The target is an Imm-5-like domain-containing protein from Candidatus Scalindua sp., and the sequence used here may be a single domain of it. Its site is a largely hydrophobic surface formed by several helices and nearby loops, with charged residues at the edges.

Target sequence: MKKQIKKLKKLDPCVEAIEWLKDQDNRQQAWNDCGRGDWMLWLLGKQSGPPEGKKRKLLVLACCECAKLSLKYVKKGEKKPLIAIETAEKWVNGEATINEVRTAYAYAYASAASAAYASAAYAGVLKECADIVIKHYPEAPKL

Starting design, a 64-residue minibinder: MKNKKIFIVLFFMFLQIILKQIGGATKEEKERMDKLFEETKKELDEPDKKILDEMEKNYKKIVN

Co-folded model of the target and the binder:
């Protein structure tokens, strides 16, 4: 892992990610066992090319799936958060503009009311995000 | 801890990550997220404030 950590440090990662990686055997094992979908999405973002490219669009779909995990904490009947995610999915398919995504985000933000009761831990949601990332990206990215 | 606001912050963190991927967040969108973190911290007790501080640190790495 020392060689991989040296390369990763050039990207200015979170210190916590570096400390976790020191105890891992190899790059692929670390990827498979990572419980931090936010770190994994960050790394993929560094390698995903231009916004209109296929790699970027695939990453946006993975991010949408991760965002959907939080919808169960939104007040029942509130649809603007889901509409924001769906608008981003439409952008991937060429069916919405970036400005339509921005508008949908603004509506979701304005309607942010008290969430429904939540029982899940924050770490559990990030682990579910990591599982979503691995589903779409089973091979650890090369550094 | 069962503070519902943490999960709303997590939701908007992922929306902000989506904006970063699509073409980057505007100054206004970044300011909305900064305000959300600040206001949510005022409502939390110390254990939950630490969770939110970690989220904010990671968020800033993701979108910068």

All structures and binding outcomes described here come from a prediction model, not from experiment.

The binder starts with its first helix along the site, its second near target R102 and Y109, and its third near target D12, E16 and R36. Each trial mutates the best design so far, the incumbent, and is compared with it. Mutations always refer to the binder.

Trial 1 combines L19W and R32K, and ranks worse. The first-helix tryptophan reaches target I98, V101 and R102 in addition to Y105, but neighbouring binder I22 loses target V101, which may reflect crowding. In the second helix, lysine keeps neither the arginine's packing against target A106 and Y109 nor its backbone hydrogen bond to Y109. Either mutation could be responsible.

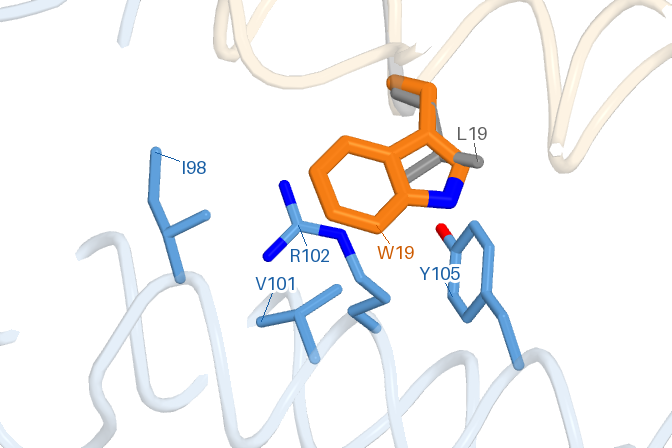
L19W with target I98, V101, R102 and Y105; in all close-ups the old side chain is gray, the new one orange and the target's residues blue. Dashes in these pictures mark polar contacts in a single prediction; the text follows the consensus of the predictions, so the two can differ.

Trial 2, K4I, ranks about level with the incumbent. Near the start of the first helix, isoleucine retains the lysine's contacts with target A115, A116 and Y117 and adds Y73 and A118. The extra nonpolar contact brings no clear benefit, and K4 stays.

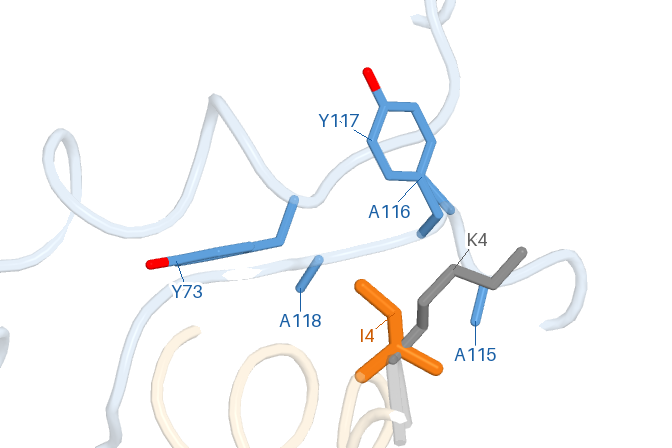
K4I with target Y73 and A115 through A118.

In trial 3, I22P with E29D is inferior by the score. At the end of the first helix, I22 fits among target V60, W91, I98 and V101, whereas proline meets only P51. The shorter aspartate in the second helix hardly reaches target R102 and Y105. Leaving the hydrophobic cluster is a plausible cost, though the two effects cannot be separated.

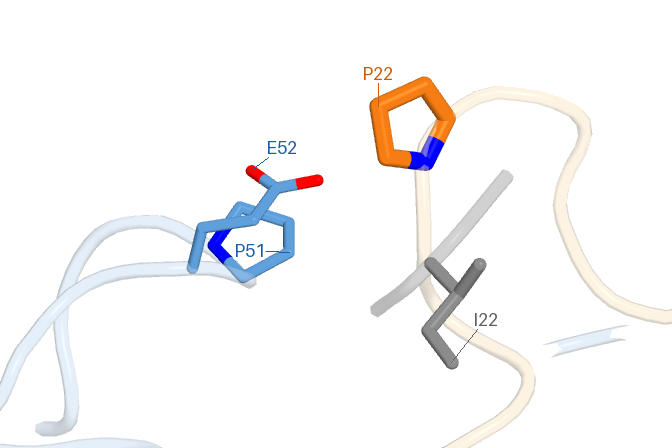
I22P with target P51 and E52, the old binder laid onto the new pose.

Trial 4 makes F7I, which ranks better and becomes the incumbent. This first-helix position keeps target Y73, A118 and V125 and exchanges A120 and A121 for S70 and Y122. Elsewhere, binder L10 gains target L126 and binder Q21 forms a hydrogen bond to target S48, while a few other contacts lapse. A compact, branched side chain may let the helix settle more comfortably than the ring does.

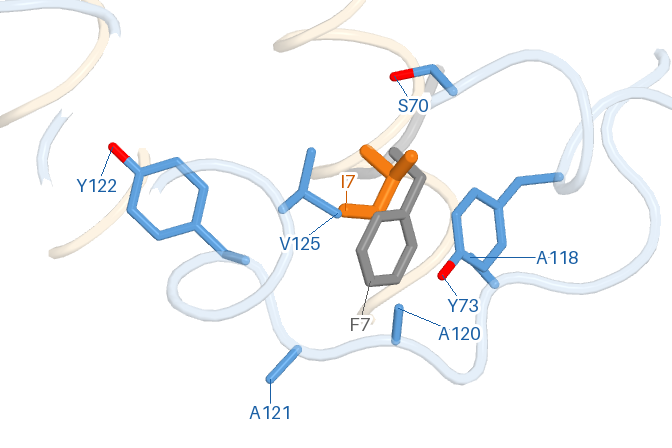
F7I with target S70, Y73, A118, Y122 and V125.

Trial 5 pairs G23L with E54A and is far inferior by the score. Leucine, in the loop after the first helix, gains packing against target I98, but replaces a glycine whose flexibility the turn may need. Alanine in the third helix removes a salt bridge to target R36, along with a close approach to the like-charged target E16. Both the turn and the salt bridge are candidate explanations.

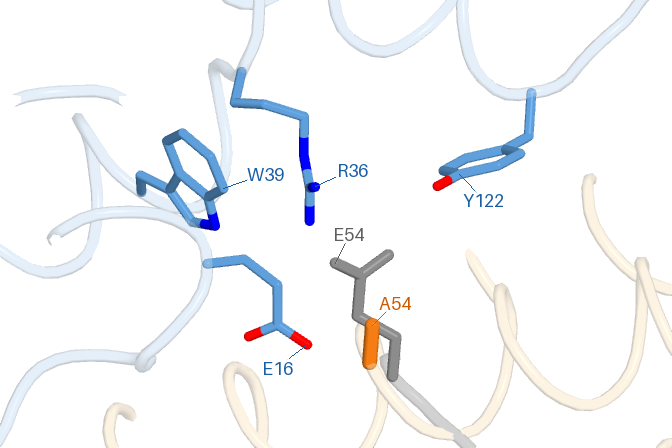
E54A with target E16, R36, W39 and Y122.

With T26Q, trial 6 leaves the ranking essentially unchanged. The longer loop side chain adds a hydrogen bond to target R102, which threonine already touches, while binder Q21 loses its hydrogen bonds to target S48 and R56. These changes may offset each other, and T26 is retained.

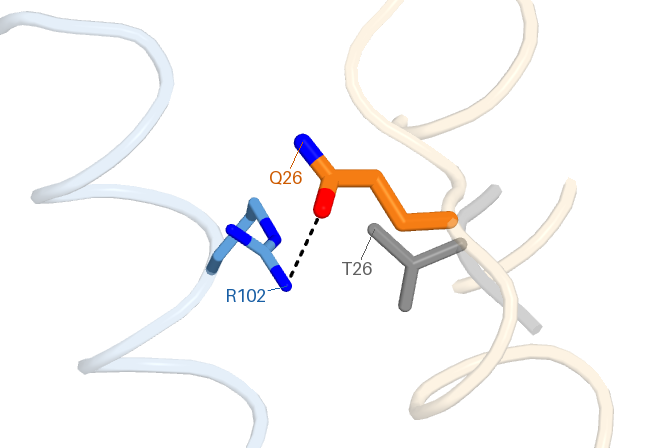
T26Q with target R102.

Trial 7 introduces L10I and K20P, both in the first helix, and ranks worse. The pose shifts, and isoleucine keeps only target Y122, giving up V125 and L126. Position 20 only grazes target R56 with either residue, but proline lacks the amide hydrogen that a helix needs and could distort the backbone.

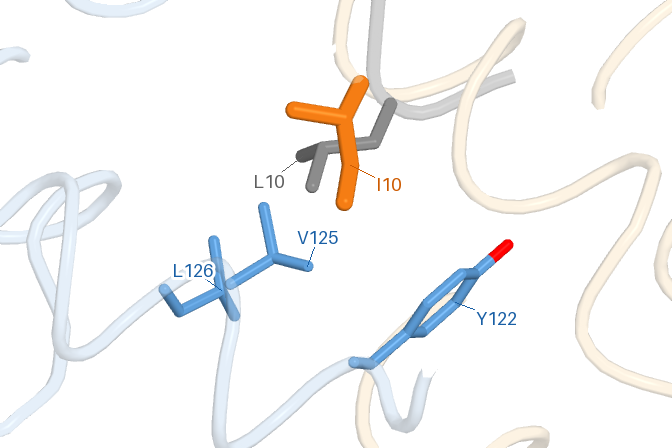
L10I with target Y122, V125 and L126.

In trial 8, I8T, L10I and G24L together are inferior by the score. Position 8 in the first helix remains peripheral, and I10 again loses target V125 and L126. In the loop, leucine lies against target I98 and R102 but lacks the glycine's backbone hydrogen bond to R102. The repeated loss at position 10 suggests that leucine's shape fits better there, although L10I is never tested alone.

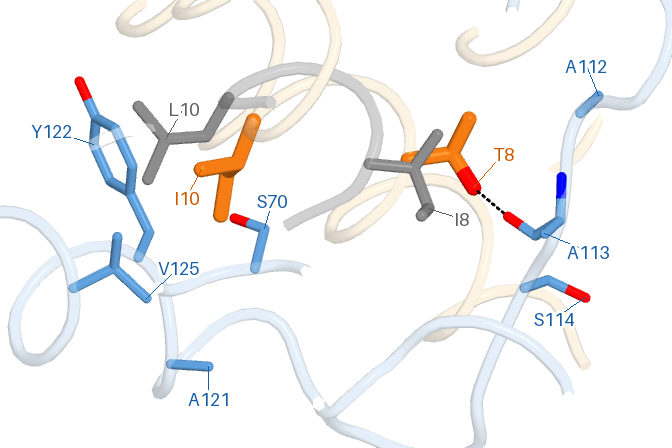
L10I and I8T with target S70, A112, A113, S114, A121, Y122 and V125.

Trial 9, Q16L with N58S, is superior by the score, and both mutations are carried forward. In the first helix, Q16 has no stable contact in the incumbent, whereas leucine rests against target Y105, a suitable partner for a nonpolar side chain. In the third helix, serine preserves the hydrogen bond to target D38 and adds packing against it. Binder F12 and L15 also recover target Y105 and A84, respectively. Neither mutation can be credited alone.

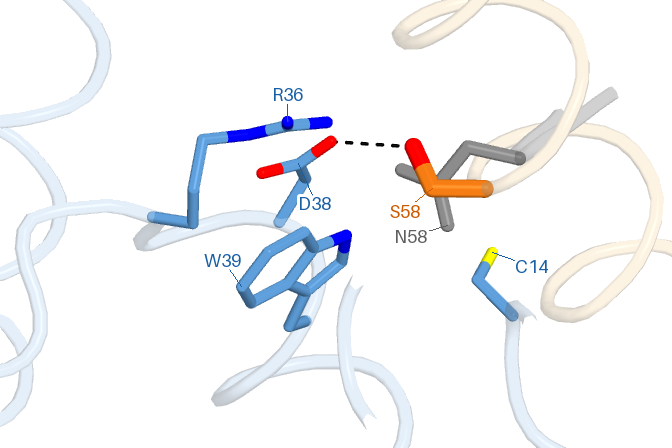
N58S with target C14, R36, D38 and W39.

Trial 10 combines F14L, Q21L and R32N, ranks better and supplies the new incumbent. In the first helix, L14 keeps target C66 and A67 but releases L41 and C129, and binder L10 picks up C129 while losing target Y122 and L126. L21 retains the contacts with target R56 and L59, including the backbone hydrogen bond to R56, and adds V60, consistent with a preference for nonpolar groups there. In the second helix, N32 restores a backbone hydrogen bond to target Y109. The gain belongs to the three as a set.

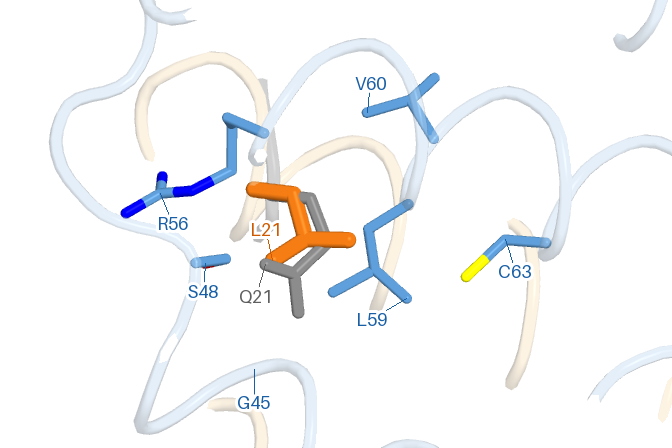
Q21L with target G45, S48, R56, L59, V60 and C63.

For trial 11, the mutations are L15I and M55H, and the design ranks worse. Isoleucine in the first helix keeps target Y105 but loses A84, and binder L10 trades target V125 and C129 for L126. Histidine in the third helix still touches target L126 and adds a hydrogen bond to R36. That polar gain may be too little to offset the altered first-helix packing.

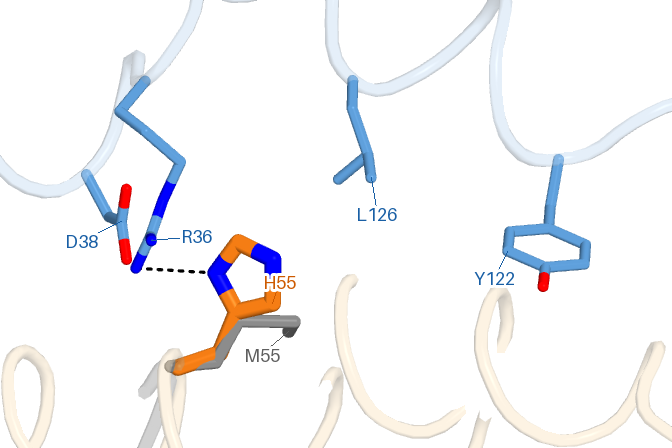
M55H with target R36, D38, Y122 and L126.

Trial 12 tests F11Y, which is about even with the incumbent by the score. The first-helix ring still sits against target A67, S70, P81 and I85, and tyrosine adds a hydrogen bond to the backbone of P81. The cost of taking a hydroxyl out of water may cancel that bond, and F11 remains.

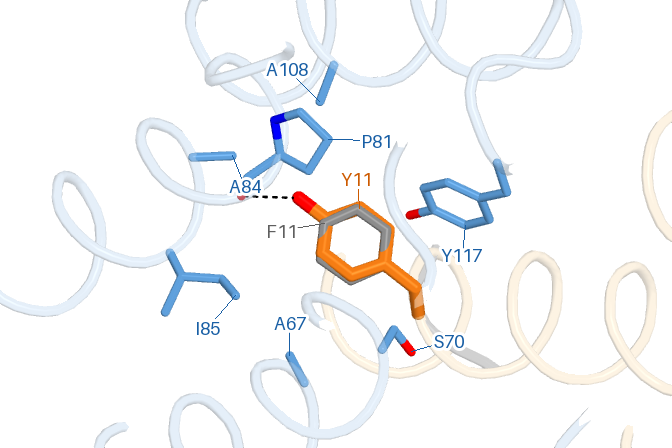
F11Y with target A67, S70, P81, A84 and I85.

Trial 13 makes L14F and L19G, and the result is inferior by the score. Phenylalanine regains target L41 and C129, while binder L10 loses C129. Glycine gives up the leucine's packing against target V101, R102 and Y105, and binder F12 and L16 also lose Y105. Removing this side chain, and placing a poor helix former in the first helix, could explain the decline, but a cost from F14 is also possible.

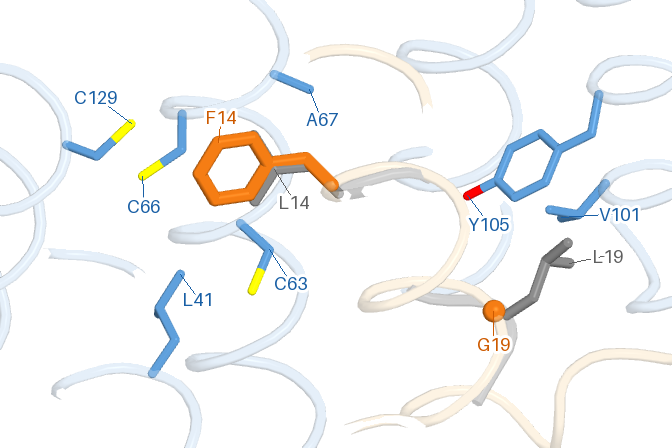
L14F and L19G with target L41, C66, A67, V101, Y105 and C129.

In trial 14, I51T makes no appreciable difference to the ranking. The third-helix isoleucine only brushes target L126, and threonine has no lasting contact. The position appears to contribute little, and the incumbent stands.

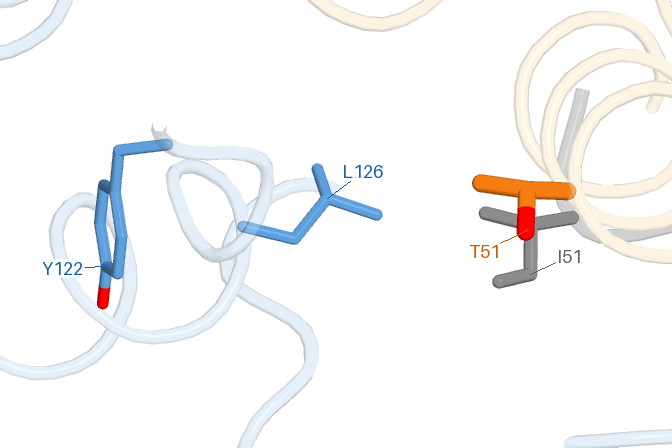
I51T with target Y122 and L126.

Trial 15, I7V, ranks much the same as the incumbent. Valine keeps target S70, Y73 and V125, and a backbone hydrogen bond to S70 appears. Either small branched residue thus seems to suit this spot, and I7 is kept.

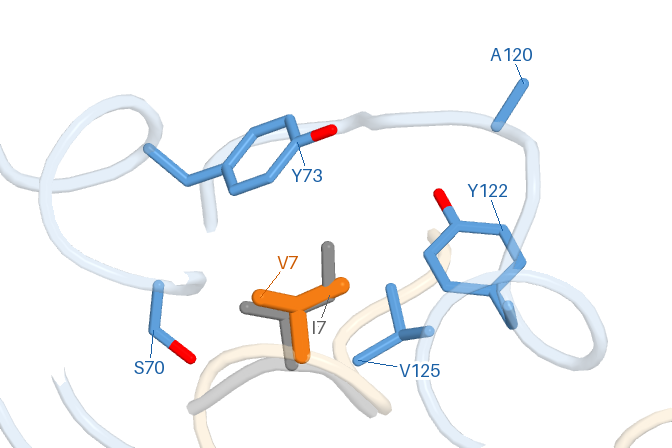
I7V with target S70, Y73, A120, Y122 and V125.

Trial 16 pairs F11L with L19F and ranks worse. L11 no longer reaches target I85, and binder L10 and L15 lose target C129 and A84, respectively. F19 meets the same target residues as leucine, V101, R102 and Y105, so its added bulk finds no new partner. An underfilled pocket at position 11 is a possible cause, though neither mutation is isolated.

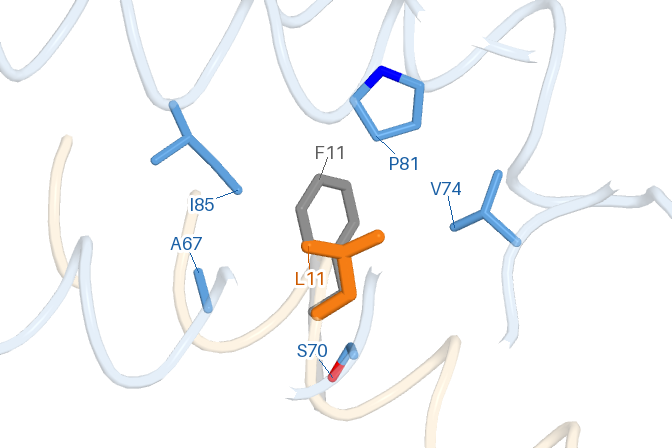
F11L with target A67, S70, V74, P81 and I85.

In trial 17, L14W and K57H prove inferior by the score. Tryptophan extends to target D38, L41 and C129, but binder L10 loses C129, as it does beside F14, and binder M55 loses target L126. A large ring may displace its neighbours. In the third helix, histidine, which is mostly uncharged, turns the salt bridge with target E16 into a hydrogen bond, a second possible cost.

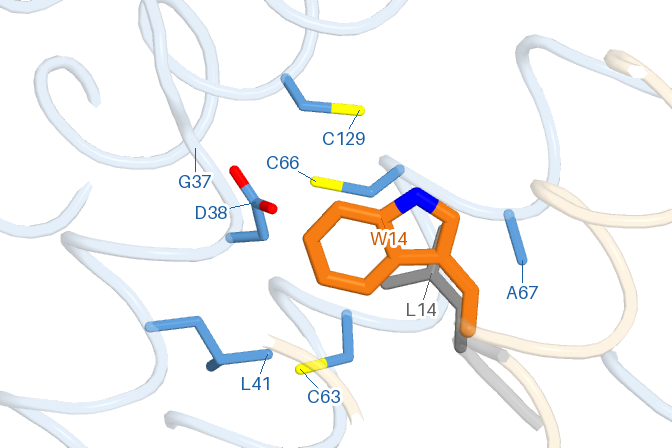
L14W with target D38, L41, C66, A67 and C129.

Trial 18 combines K2M and E54P and ranks worse. Position 2, in the N-terminal loop, makes no consistent contact with either residue. Proline removes the salt bridge to target R36 and may bend the third helix, while binder L10 and L16 lose target C129 and Y105, respectively. The salt bridge is also lost with E54A, which suggests that it matters, although both trials carry a second mutation.

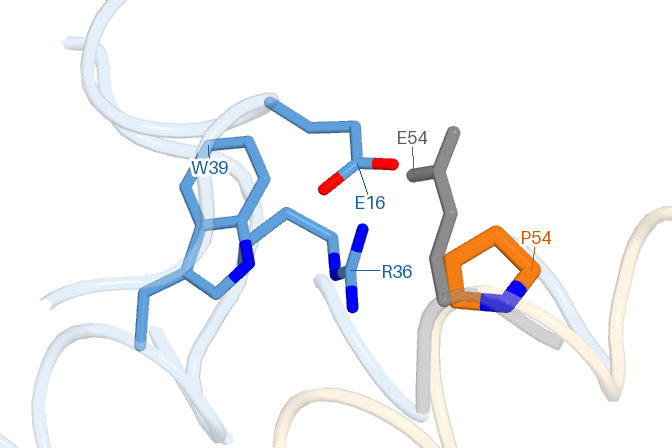
E54P with target E16, R36 and W39.

The best design overall is that of trial 10, carrying F7I, F14L, Q16L, Q21L, R32N and N58S. It ranks far better than the start, and its interface is predicted with confidence.

Final design: MKNKKIIIVLFFMLLLIILKLIGGATKEEKENMDKLFEETKKELDEPDKKILDEMEKSYKKIVN

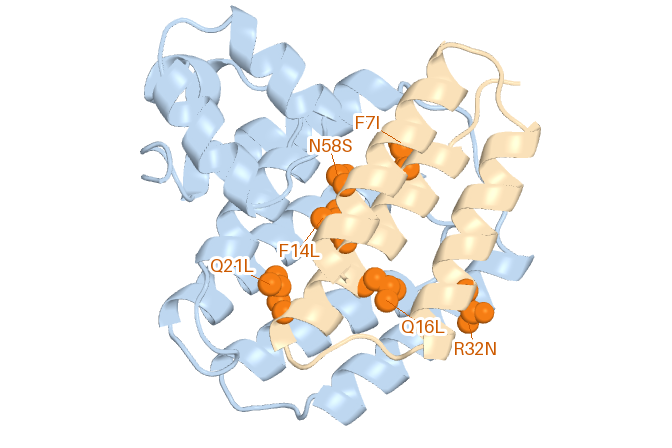
The final complex, with the target in pale blue, the binder in pale orange and side chains that differ from the start as orange spheres.

For this target, the predictions favor a hydrophobic first helix whose side chains are matched to the site in size. Binder position 7 does best with isoleucine or valine against target S70, Y73 and V125, and position 11 accepts phenylalanine or tyrosine beside target P81 and I85. The other preferences are less certain, because they rest on combined mutations. The best design has leucine at binder positions 10 and 14 near target V125, C129 and C66, at 15, 16 and 19 around target Y105, and at 21 against target L59 and V60. Binder I22 fills the cluster at target W91, I98 and V101, while binder F12 and I18, never varied, add further packing.

Around this core, the predictions favor retaining the loop glycines at binder positions 23 and 24 and a set of polar contacts: binder E29 with target R102, N32 with target Y109, E54 with target R36, K57 with target E16 and S58 with target D38. Binder K61, also unvaried, pairs with target D12. Extra contacts at positions 4 and 26 bring no clear predicted gain. The changes to avoid, on this computed evidence, are prolines in the helices, aromatic rings at positions 7, 14 and 19, glycine at 19, isoleucine at 10 or 15, and loss of the salt bridges along the third helix.